The target was an MmcQ/YjbR family DNA-binding protein from Mucilaginibacter, possibly a single domain of it. Its site combined helical and loop surfaces, with acidic side chains bordering a small hydrophobic patch.

Target sequence: MPNAYQTVNVLKLIRETLLPLPGTREGNRLGDIGFYIQKKLLCLLKADGETLSLYHHDRDILIAANPDIYYITPHFQNYPYVLVRLPLIADEELIPLLINAWKLKANKTQLKAFEMLTKPGA

The starting design was a helical minibinder of 94 residues: MSPEERRERYRRILVKYAPALRAARREVVREARARRRRGGRGRLSRAELRRELARRILEHIKAVASEEEYRLAKRALKEFLGILFEIVLARVRA

Folding the sequences together gives this model.
């Protein structure tokens, strides 16, 4: 089970990664914490505090490469999401996946704005 | 064959050889971490690490795959190496 520091830290990480990105919003979804770009769901932090459902077009590759962290249940078989065991994933692995989910749903204007945010000293 | 059908064939062949993906990941992460512990000398660059990952994956697949499947896996890896490499890079830096 996750401890309280684990859950608070991972939520903080997700917020710090996604909320600065253009168009990103946080919302409650039936007790879970969702992150959206406009109306499109990027990820959902489940109420247990240790599971993240995350948008990814190639989730089967993630599962094949590292099934200790990445999995699905039958509910997700036809949806482009992967489940992530948050206690087992390093921040350095999670952060790029969050940004990838955003990039997959962002429009051209949002992507250009992202490029301005990531330029050093620009 | 549509581009989406081709991409799906690529995913399937790599998933079929998941043990090779996992073995290569473990080996490359272990070697890269060992090189980092020795200090800056001998460390692999990002590009070198990416090439080493691809080489190890293909070695493992070649050991067990038919020639036809090996060639398909090589093409598939060009498409999906980026995803696999980011996992390795994160583990090396963790």

All structures and binding effects here were computed, and experiments might show otherwise.

The binder met the site with its first and third helices. Its R7 and R11 formed salt bridges with target D58, while its L14, F80, I83 and L84 lay over the patch formed by target I61 and L62. Each mutant altered the binder and was compared with the current lead, initially the starting design.

In the presence of R25H, predicted binding to the target appeared diminished. The arginine, on the first helix, had hydrogen-bonded to the backbone of target A65, which histidine only grazed. Either the lost bond or an awkwardly fitting ring could have been responsible.

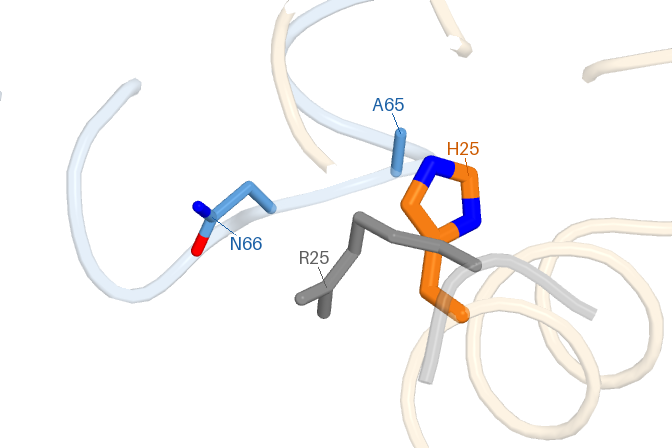
R25H beside target A65 and N66, with the old side chain in gray, the new one in orange and target residues in blue. The close-ups each come from a single predicted structure, whose polar contacts are dashed; some don't hold up in repeat predictions, and the text doesn't count them.

The modelled interaction between the target and the R93L variant was essentially unaffected, and the lead stayed. Near the end of the third helix, the arginine had only brushed target E92, so little was apparently lost when leucine made no lasting contact.

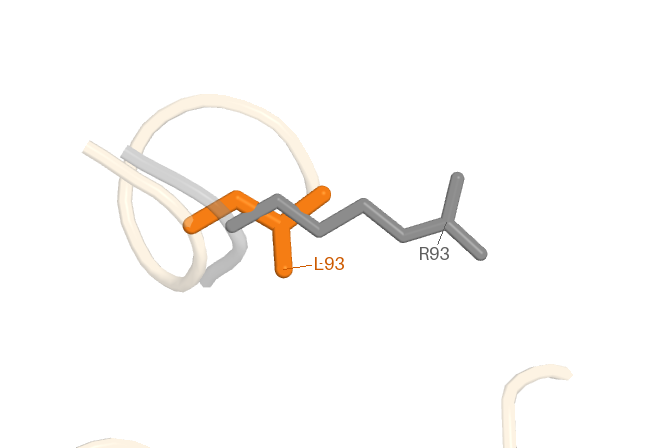
R93L, with no target residue near enough to draw.

Binding with A90R was predicted to worsen sharply. The third-helix alanine had rested against target E92 and E93, whereas the mutant could not be placed reliably on the target. A positive charge might seem ideal beside two glutamates, but there was probably no room for arginine.

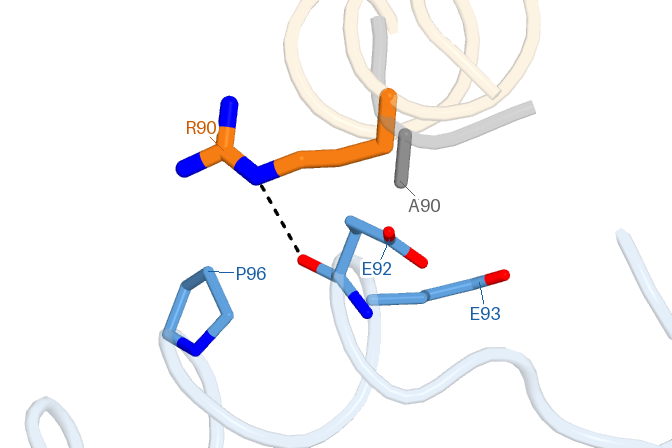
A90R with target E92, E93 and P96.

Mutant R11K showed enhanced target binding in the prediction and became the current lead. Lysine kept this first-helix position's salt bridge to target D58 and its contact with I61, while also nestling against D58 and hydrogen-bonding to the backbone of target H57. Its compact charged tip may have fitted this loop better than arginine's broad one.

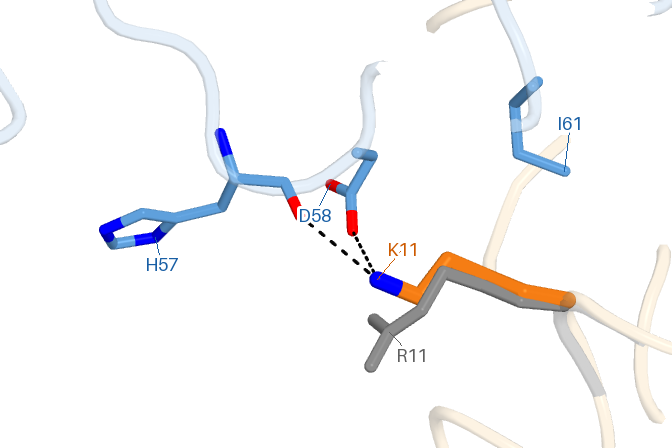
R11K with target H57, D58 and I61.

Once F80Y was made, the computed interaction with the target was undermined. Both rings lay against target D58 and I61 from the third helix, and tyrosine added a hydrogen bond to D58. However, binder R7 lost its salt bridge to that aspartate, suggesting that the hydroxyl displaced a more valuable partner.

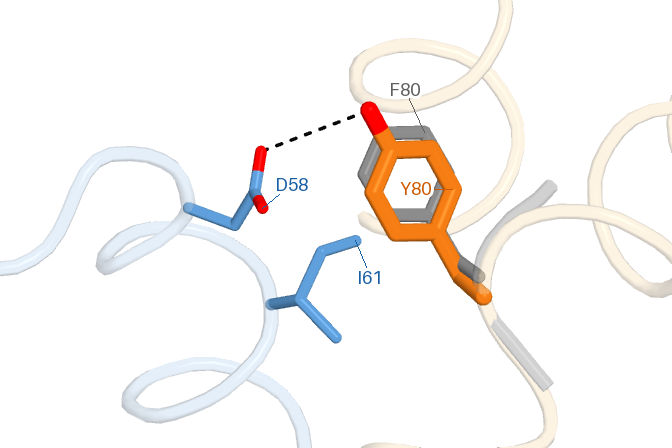
F80Y with target D58 and I61.

In the presence of R91Q, predicted binding appeared enhanced, and this mutation joined R11K in the lead. The third-helix arginine had merely skimmed target N66, I69 and E93, but the shorter glutamine hydrogen-bonded to E93. Binder R25 also gained contact with target N66, and binder I87 with target L62, although binder R22 lost its hydrogen bond to the target A64 backbone. A well-placed neutral amide seemed more useful than a loosely engaged charge.

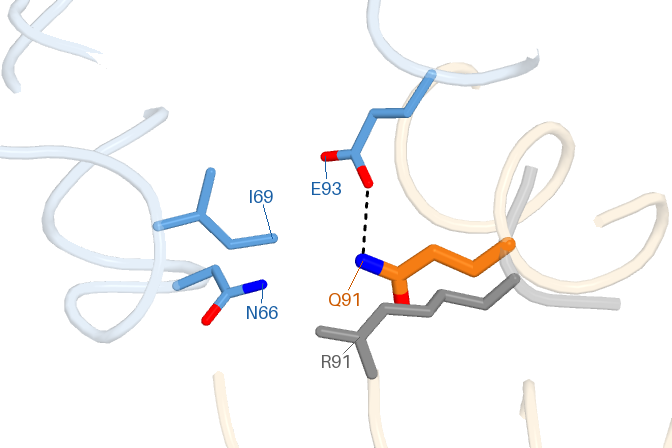
R91Q with target N66, I69 and E93.

The modelled interaction between the target and the Q91H variant suffered. Histidine still hydrogen-bonded to target E93, and binder R22 regained its backbone bond, but the binder's R22, R25 and I87 lost contact with target P67, N66 and L62, respectively. The stiffer ring may have shifted how the helices sat.

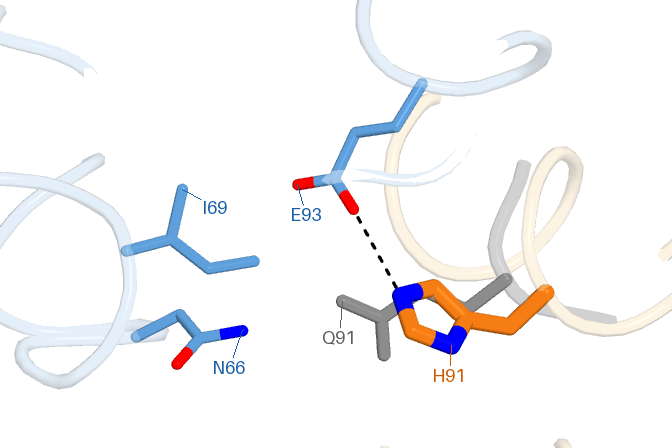
Q91H with target N66, I69 and E93.

Binding with A94V was predicted to worsen. The binder's terminal alanine had lightly touched target A90 and E92, and valine held no stable contact. Such marginal contacts did not explain the decline.

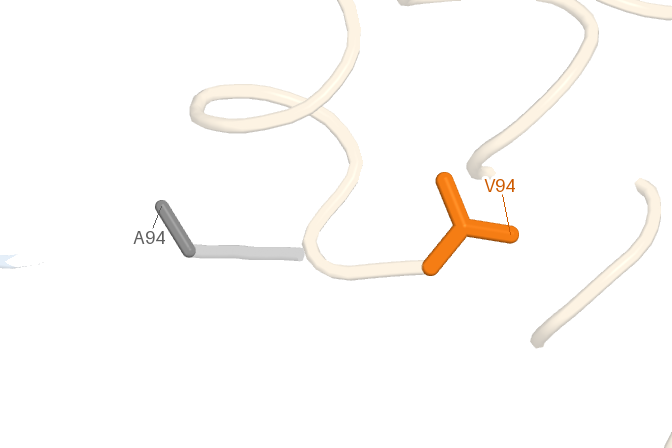
A94V, with the old binder overlaid on the new pose and no target residue near enough to draw.

Mutant F80S showed greatly diminished binding in the prediction, with no dependable placement on the target. Small, polar serine presumably could not cover target D58 and I61 as phenylalanine had. Together with the tyrosine result, this pointed to a need for a large, wholly nonpolar side chain.

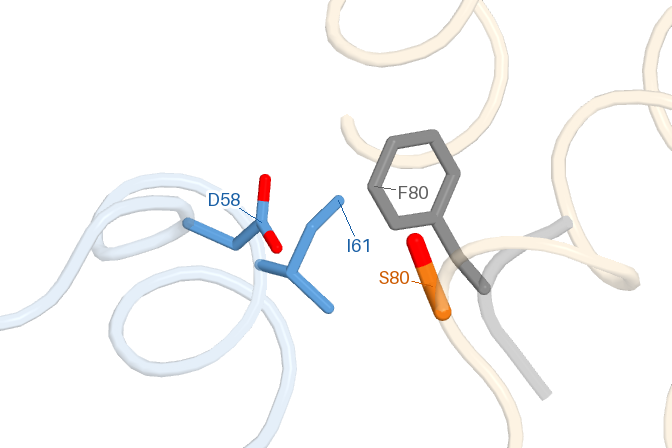
F80S with target D58 and I61.

Once L84N was made, the computed interaction was severely undermined. Leucine, one turn along from binder F80, had pressed against target I61, and the mutant had no trustworthy bound arrangement. Asparagine is similar in size, so the likely problem was burying a polar amide against a hydrocarbon surface.

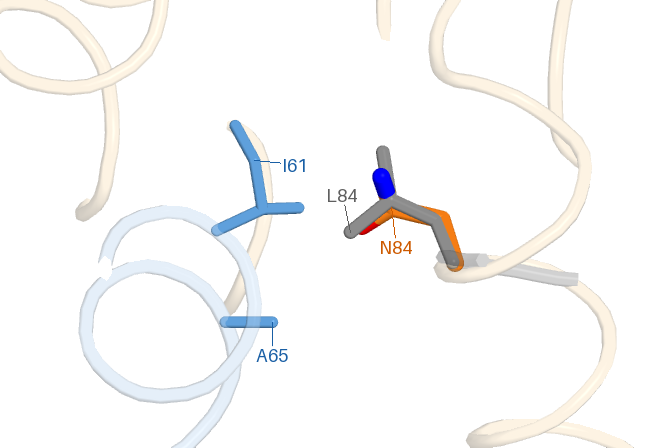
L84N overlaid on the earlier design's pose, with target I61 and A65.

In the presence of R25Y, predicted binding appeared diminished. Arginine had bonded to the target A65 backbone and leaned on N66, while tyrosine hydrogen-bonded to N66 instead. Binder R22 recovered its bond to the target A64 backbone, yet, as with histidine, a ring seemed ill suited here.

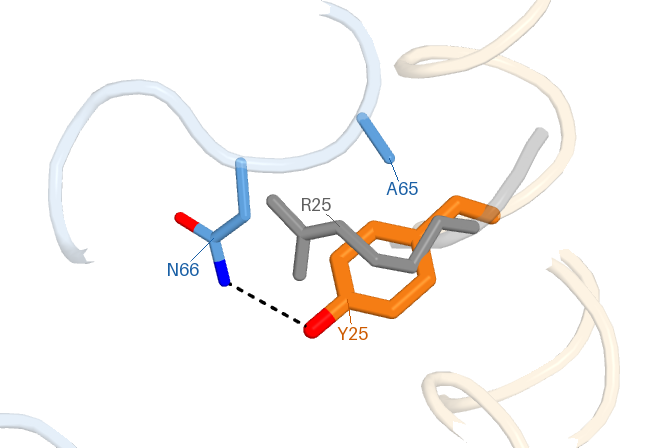
R25Y with target A65 and N66.

The modelled interaction between the target and the A90G variant benefited, making R11K/A90G/R91Q the current lead. Glycine scarcely reached target A90, E92 and E93, where alanine had sat against both glutamates. Elsewhere, the binder's K11, I83 and R93 gained contact with target D60, H56 and E92, respectively. Removing a methyl group probably let the binder settle closer, outweighing glycine's usual cost to a helix.

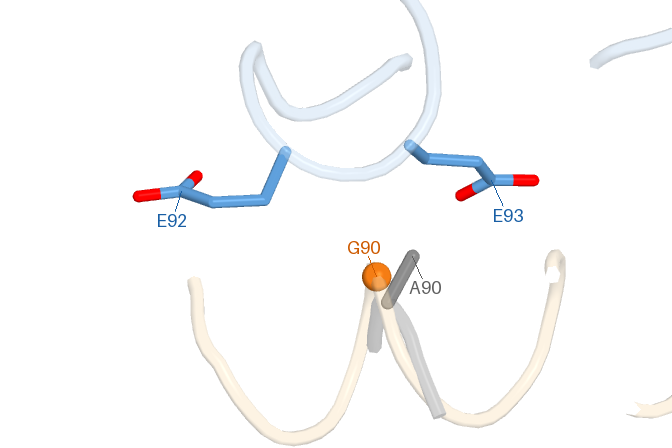
A90G with target E92 and E93.

Binding with G90N was predicted to worsen greatly. Asparagine restored contact with target E92 and E93, but binder K11 and I83 lost their new contacts with target D60 and H56. A side chain here appeared to act as a wedge, consistent with the arginine result.

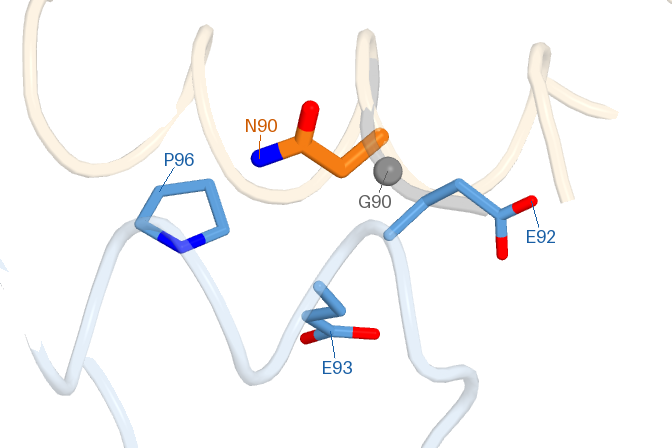
G90N with target E92, E93 and P96.

Mutant R93P showed diminished binding in the prediction. Arginine by now rested on target E92, and proline lost that contact. Binder Q91 also lost its hydrogen bond to target E93, and binder K11 and I83 parted from target D60 and H56. Since leucine had been tolerated earlier, proline's distortion of the helix end was a plausible cause.

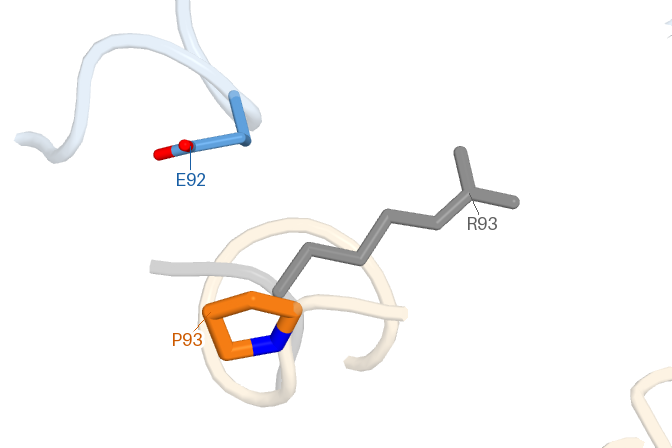
R93P with target E92.

Once R25A was made, the computed interaction was roughly preserved, and the lead was kept. Alanine gave up arginine's contacts with target A65 and N66, and a few contacts elsewhere lapsed, while binder R22 regained its bond to the target A64 backbone. The arginine's hydrogen bond thus looked dispensable, implying that histidine and tyrosine had suffered from their own shapes.

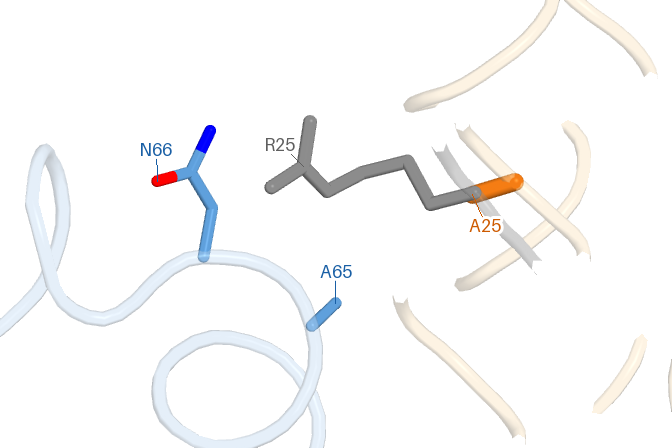
R25A with target A65 and N66.

In the presence of A18F, predicted binding appeared greatly diminished. The first-helix alanine had sat against target A64, and phenylalanine reached A65 as well. Binder K11 gained a salt bridge to target D60 but lost its bond to the H57 backbone, while binder L14 and V15 left target I61 and D60. The bulky ring probably levered the helix away.

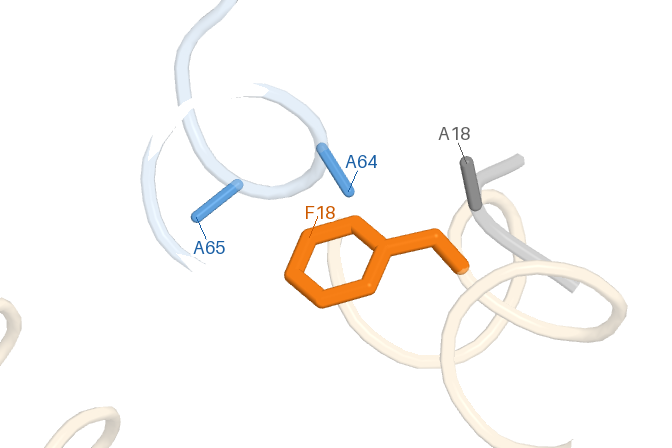
A18F with target A64 and A65.

The best design overall was R11K/A90G/R91Q, with a confidently modelled interface and predicted binding far better than the start's: MSPEERRERYKRILVKYAPALRAARREVVREARARRRRGGRGRLSRAELRRELARRILEHIKAVASEEEYRLAKRALKEFLGILFEIVLGQVRA

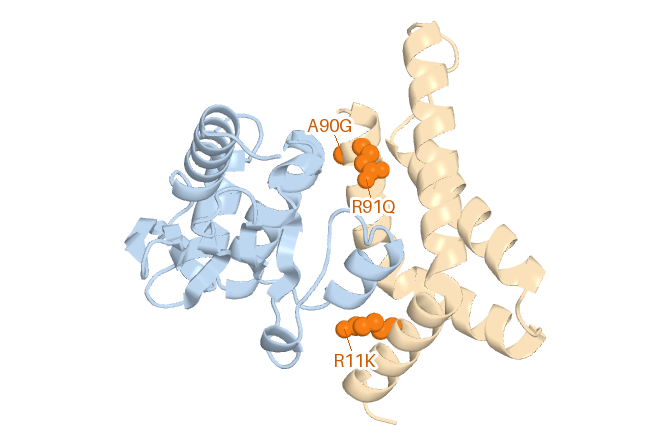
The final complex, with the target in pale blue, the binder in pale orange and the changed side chains as orange spheres.

For this target, the predictions favored a nonpolar core over its I61 and L62, supplied by binder L14, F80, I83, L84 and I87, and disfavored polar replacements at 80 and 84. Target D58 was best served by the binder's R7 and a lysine at 11, and target E93 by a glutamine at 91. Where the helices approached closely, the predictions preferred very small binder residues, alanine at 18 and glycine at 90. Binder positions 25 and 93 were more forgiving, though rings at 25, proline at 93 and valine at 94 were all disfavored. Above all, the models argued against adding a local contact at the expense of the fit across the rest of the site.